# Fitting a helical minibinder to a sheet of mixed chemistry

How can a small helical protein cover a surface where greasy side chains, polar groups and charges lie side by side? Burying hydrocarbon is generally favorable, but a polar group that gives up its water needs a new partner. Our site, built largely of strands and their adjoining loops, belongs to a pyridoxamine 5'-phosphate oxidase N-terminal domain-containing protein from Nitrososphaeria.

Target sequence: MRIPDTIKDFINTQGIFVVGTVSGTTIANVSPRIFFKVEENVIYWLDFFKHKSYKNFQINSWVTVAVFNKDDLEGYQLRGNVRFITDEPIRTEIKESIIKNILQKNSSPKIKSLSEKESTVIQFEPSVCYSLNPEQYSDLSIGSDIDSTFFYNN

Starting minibinder, 88 residues: GISEEALEKFISFANSFINQLLENGQEGEAREVAADAATAMAFLIDSDEDVLEEVDFYFTDDNEENIERFEAIMKKVYAERGMEYVRH

In silico complex, binder last:
């Protein structure tokens, strides 16, 4: 699914989003991400971990990406599939691009130190997007398909 | 803002609950809890106050008690945003 330009700009402006997973092999089912790059159809991010077996695995699982801004009362929930990017040189090129971009915005010693640790490149391909705007959310279940004119008015 | 300690406790609690649901064969429920928890964390990261400061994150062997605790947390977090949390 193509990610609308408004949503891409929103995610880039927020600089942080939360990933929710259900993989039994993943230690961090719910955690924030700041090392990422938003492309037209995908979001790449870095997962930092030490477990040796991860370098040989590809995880293809359904996950949720959530991002919200309280000042604008605007937010989005994207759901889709993830996979590991393991092929070189593309994995290294993506990783270096992500690190370069974040260090230009935030060069604190903590961020620089984290950027030097071993990490995995994750590709997320969204399939559906929901609004987290409270005015659009008021009549629907939380974290599910909220009041979308596309789905409910027809 | 939310304290680092409270955020880490929320992460640990949500992970334990999701994994418990998976172990029980409740994958659909686990996916919805993961989506809800990710959304709640996005709210918490952006919060002006530590809405979880007084919340006791205590994982037990009683799945129903863990569900009730999770829902109490979600209700509190969503109310901060003018939203109502509803059980799936």

All structures and outcomes here are computed predictions, and none has been measured. Each design is made from, and compared with, the best one so far, which we call the parent sequence.

## R31H

What happens when histidine replaces Arg31 in the binder's second helix? Predicted affinity falls. Histidine still lies against the target's Val22 and Trp62, as arginine does, but other binder residues lose touch with target Gly20, Val67 and Asn69. The shorter, mostly neutral ring may seat the helix less well, and we keep arginine.

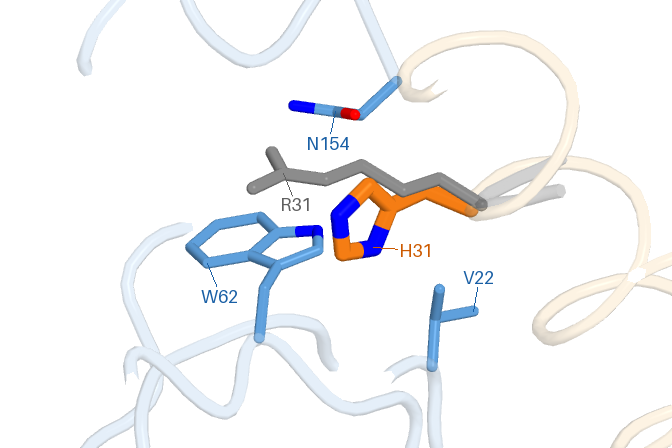
R31H beside target Val22 and Trp62, with the old side chain in gray, the new one in orange and target residues in blue. Only one of the repeated predictions is pictured each time, with dashes for its possible hydrogen bonds; the description keeps to bonds found in a majority of the models.

## Y78F

Does the hydroxyl of Tyr78, in the binder's third helix, make a difference? With phenylalanine there, predicted affinity falls. Tyrosine has no steady target partner at this stage, whereas phenylalanine meets target Tyr137. Elsewhere the binder trades contacts with target Gly20 and Val22 for others with Ala28 and Pro32. This mixed exchange does not clearly explain the decline. Tyrosine stays.

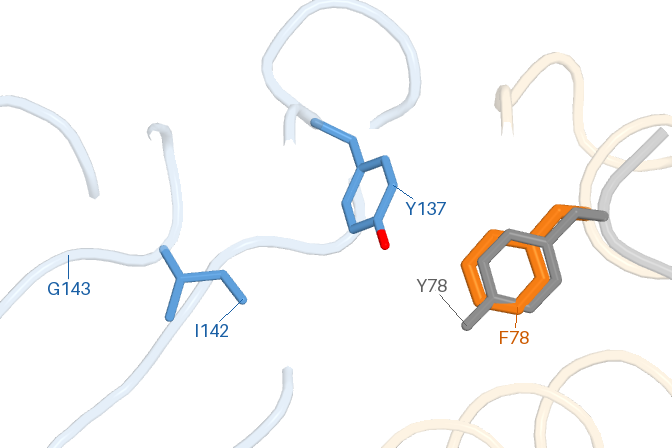
Y78F with target Tyr137, Ile142 and Gly143.

## N19D

Suppose Asn19 in the binder's first helix becomes aspartate, similar in shape but charged? Predicted affinity falls sharply. The hydrogen bond to target Asn29 disappears, and aspartate rests against target Ile27 instead. An amide can donate a hydrogen bond and a carboxylate cannot, so the likely cost is a lost bond plus a charge beside hydrocarbon. The mutation is dropped.

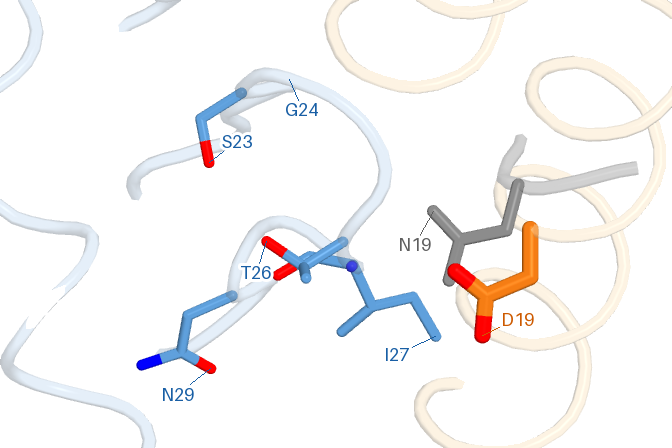
N19D near target Thr26, Ile27 and Asn29.

## M41R

How does arginine compare with Met41, another long, flexible residue, in the binder's second helix? It brings a large fall in predicted affinity. Methionine nestles against target Val18, Val30 and Ser31, while the arginine design cannot be placed reliably on the target. Burying a charge among valines is probably too costly, and methionine remains.

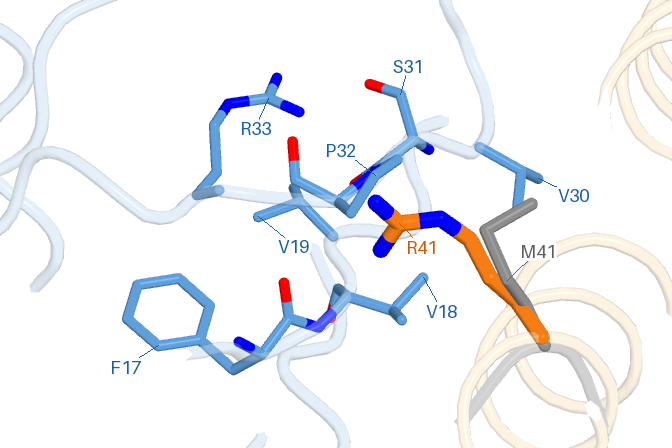
M41R laid onto the parent sequence's pose, among target Val18, Val30, Ser31 and Pro32.

## D46Y

What if Asp46, toward the end of the binder's second helix, becomes tyrosine? Predicted affinity falls. Aspartate touches target Asn69 and Lys70 and hydrogen bonds to the backbone of that lysine. Tyrosine lies against target Phe68 and Lys70 without that bond, and binder Ile45 parts from target Ile16. Despite some gains around target Ala28, ring packing seems a poor exchange for the polar link, so aspartate is retained.

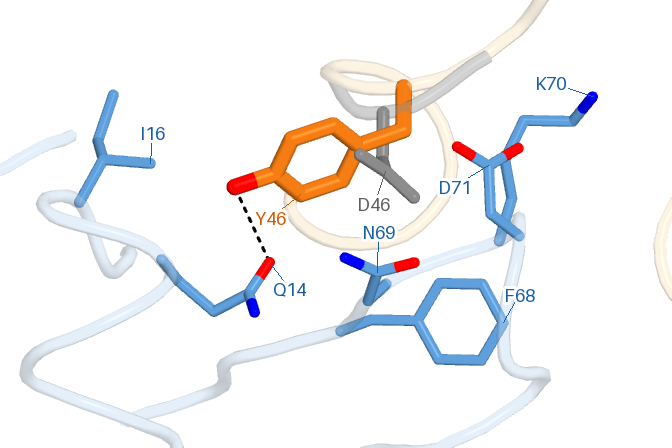
D46Y alongside target Ile16, Phe68, Asn69 and Lys70.

## E32Q

And if we neutralize Glu32 in the binder's second helix by making it glutamine? The fall in predicted affinity is steep. Glutamate forms a salt bridge with target Arg79, which glutamine only grazes. Since the two side chains are nearly the same size, charge is the likely explanation. The parent sequence stands.

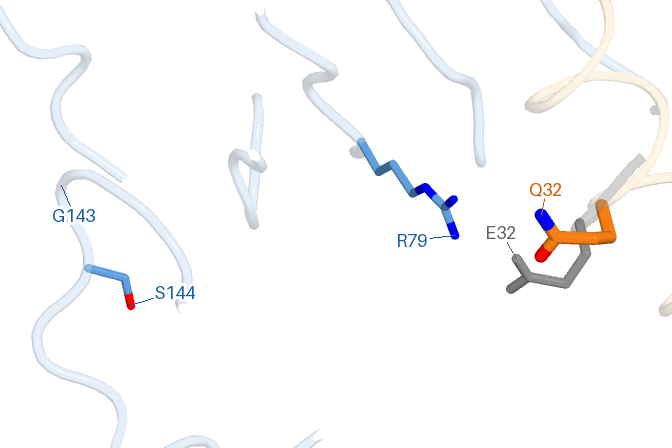
E32Q with target Arg79, Gly143 and Ser144.

## R81Y

What does tyrosine do in place of Arg81 in the binder's third helix? Predicted affinity rises. Arginine touches only target Phe68, while tyrosine also reaches Leu73 and Pro134. A neutral aromatic ring plausibly suits this nonpolar patch better than a charged group does. Although binder Asp48 loses its packing against target Lys70, R81Y enters the parent sequence.

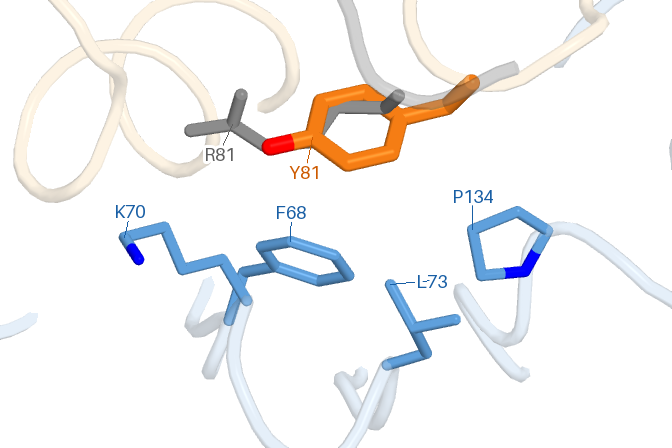
R81Y among target Phe68, Lys70, Leu73 and Pro134.

## A6S

What follows from adding a hydroxyl to Ala6 in the binder's first helix? With serine, predicted affinity rises, yet neither residue makes steady contact with the target. The differences lie elsewhere: the backbone of binder Ala35 gains a hydrogen bond to target Gln77, binder Asp46 and Asp48 settle against target Phe68 and Lys70 respectively, and binder Tyr81 leaves target Pro134. Any effect appears indirect, and the contacts do not show how it arises. A6S is carried forward.

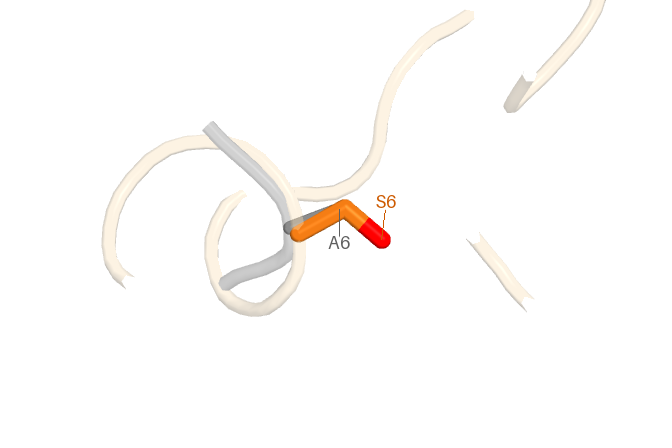
A6S, with no target residue near enough to be drawn.

## D46A

How does the binder fare with Asp46 trimmed to alanine? Its predicted affinity falls. Alanine still touches target Phe68 and Lys70, but the contact with Asn69 and the bond to the Lys70 backbone are gone, as is the bond from binder Ala35 to target Gln77. A large and a small replacement now share the same local losses, which suggests that the carboxylate itself matters. We keep aspartate.

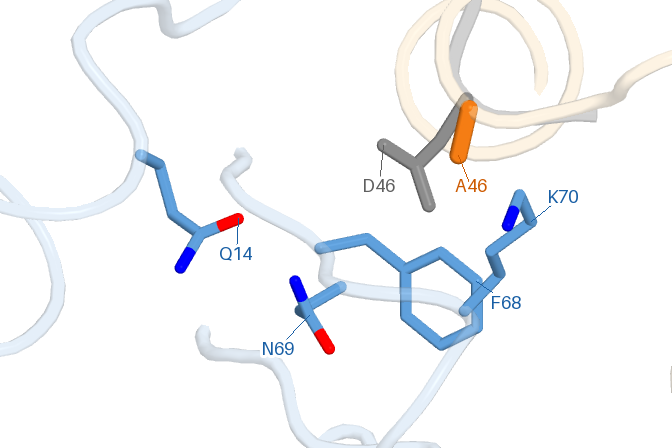
D46A next to target Phe68, Asn69 and Lys70.

## N15Y+R31W+F43I+I45N

What comes of making N15Y+R31W+F43I+I45N together, across the binder's first two helices? Predicted affinity falls a long way, and no dependable bound arrangement emerges. In the parent sequence, Asn15 hydrogen bonds to target Asn29, Arg31 covers target Val22 and Trp62, Phe43 meets target Phe68, and Ile45 meets target Ile16. Added bulk at the first two positions or reduced hydrophobic surface at the other two could be responsible, but we cannot single out a mutation. All are discarded.

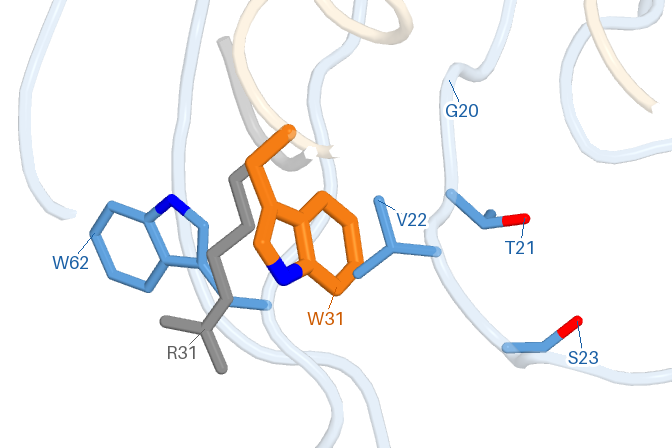
R31W from the combined design, laid onto the parent sequence's pose near target Val22 and Trp62.

## Y81R

With Ser6 now in the binder, what if Tyr81 returns to arginine? Predicted affinity falls. Tyrosine here contacts target Phe68 and Lys70, while arginine keeps only Phe68, although binder Ala34 regains target Gly20. The comparison now favors the ring in both directions, supporting the idea that it covers this patch better. Tyrosine keeps its place.

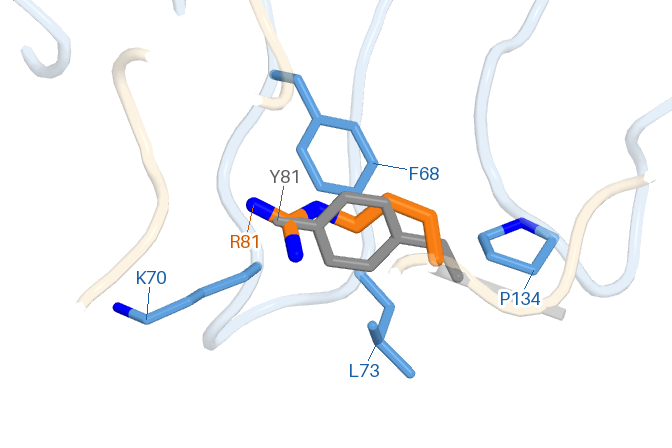
Y81R with target Phe68, Lys70, Leu73 and Pro134.

## I11M+I18L+E27V+M83Y

Where does I11M+I18L+E27V+M83Y take the binder? Predicted affinity rises. In the first helix, Met11 lies against target Val30 and Ser31, where isoleucine merely brushes Ala28 and Val30. Binder Leu18 meets target Ala28 in place of Val22 and Asn29. In the second helix, Val27 reaches target Thr25, whereas glutamate has no steady partner. In the binder's tail loop, Tyr83 keeps methionine's contact with target Pro134, exchanges Tyr137 for Leu132, and hydrogen bonds to the Leu132 backbone.

Binder Leu22 also moves from target Val22 to Thr25, Ile27 and Ala28, while the links from binder Ala35 to target Gln77 and from binder Asp46 to target Phe68 lapse. Broader packing and the new hydrogen bond may both help, but the credit belongs to the set, which joins the parent sequence.

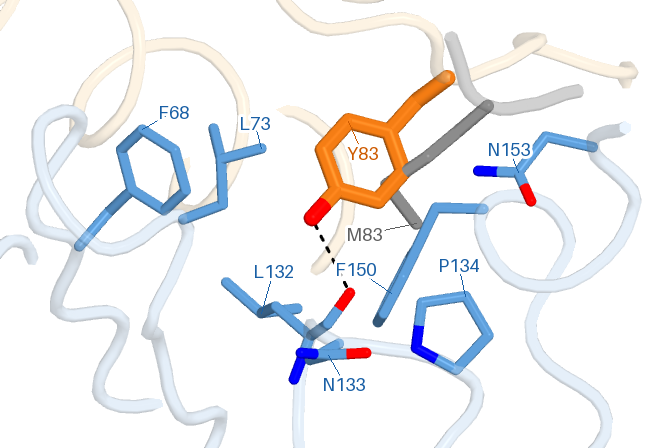
M83Y from the combined design, with target Leu132, Asn133, Pro134 and Phe150.

## A34L

What is the effect of enlarging Ala34, in the binder's second helix, to leucine? Predicted affinity falls heavily. Alanine sits over target Gly20. Leucine additionally touches target Thr21 and Val22, but the binder shifts, and its Ala37 and Ala38 come away from target Val30 and Val18. The larger side chain probably acts as a wedge, gaining local contact while disturbing a close fit. Alanine stays.

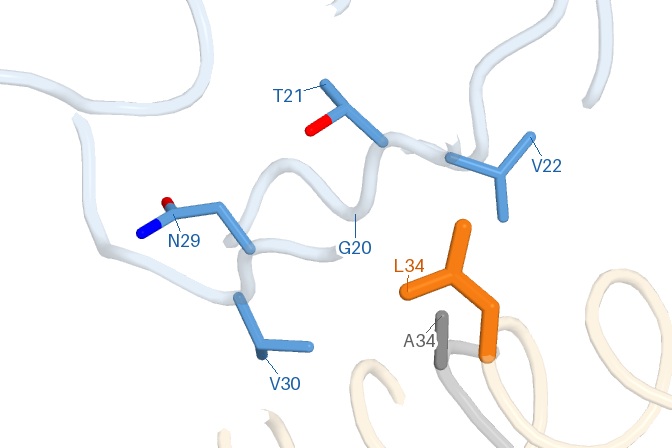
A34L against target Gly20, Thr21 and Val22.

## E4L

How about leucine for Glu4, near the start of the binder's first helix? Predicted affinity is essentially unchanged. Glutamate forms a salt bridge with target Lys110, and leucine finds no lasting partner. Unlike the bridge to target Arg79, this one seems dispensable, perhaps because water competes for it at the edge of the interface. The parent sequence keeps glutamate.

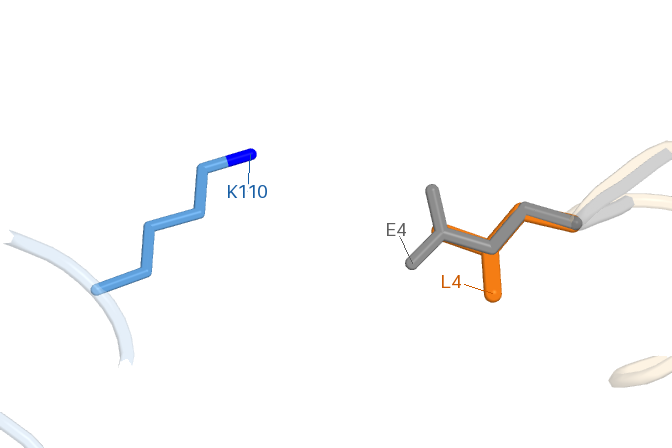
E4L and target Lys110.

## R31N

What does asparagine do in place of the binder's Arg31? Predicted affinity falls sharply. Arginine lies along target Val22 and Trp62, whereas the asparagine design has no trustworthy placement. Taken with the histidine result, this suggests that arginine's reach, and perhaps its charge beside an aromatic ring, is hard for a shorter residue to match. Arginine is retained.

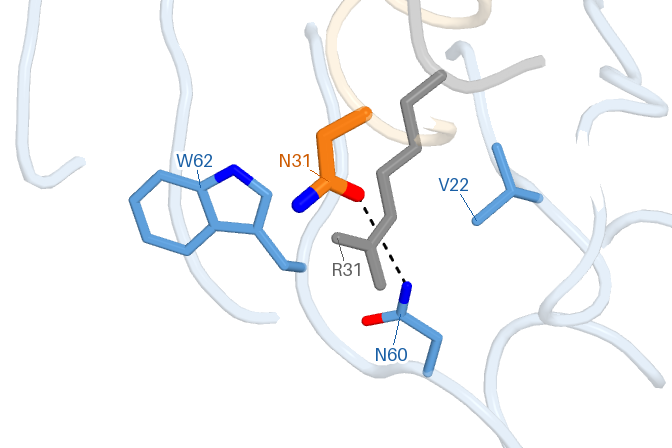
R31N near target Val22, Asn60 and Trp62.

## The resulting binder

The best design carries A6S+I11M+I18L+E27V+R81Y+M83Y. Its predicted affinity is far above that of the starting minibinder, and its interface is modelled with confidence.

Its sequence: GISEESLEKFMSFANSFLNQLLENGQVGEAREVAADAATAMAFLIDSDEDVLEEVDFYFTDDNEENIERFEAIMKKVYAEYGYEYVRH

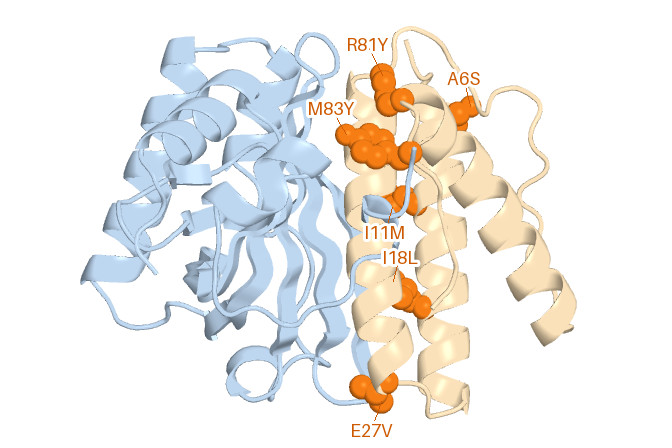
The whole complex, with the target in pale blue, the binder in pale orange and side chains that differ from the start as orange spheres.

## What does this target want from a binder?

The predictions favor a second helix lying close against the target's strands. Alanines at binder positions 34, 35, 37, 38 and 42 line that face, though only position 34 is probed here. Beside them, the favored residues are an uncharged, hydrophobic Met41 against target Val18 and Val30, and a long Arg31 across target Val22 and Trp62.

Around this core, the predictions favor specific polar groups: a negative charge at binder position 32 for target Arg79, aspartate at 46 for the backbone of target Lys70, and asparagine over aspartate at 19, although its early bond to target Asn29 is not seen in the best design. Tyrosine at binder position 81 suits the patch around target Phe68 and Leu73. Binder Met11, Leu18, Val27 and Tyr83 are favored as a group, and Ser6 for reasons that remain unclear.

The changes to avoid, by these predictions, are a charge at binder position 41, bulk at 34, a shorter side chain at 31, and loss of the carboxylate at 32 or 46. A new contact alone does not assure higher predicted affinity, so weigh each against what it displaces.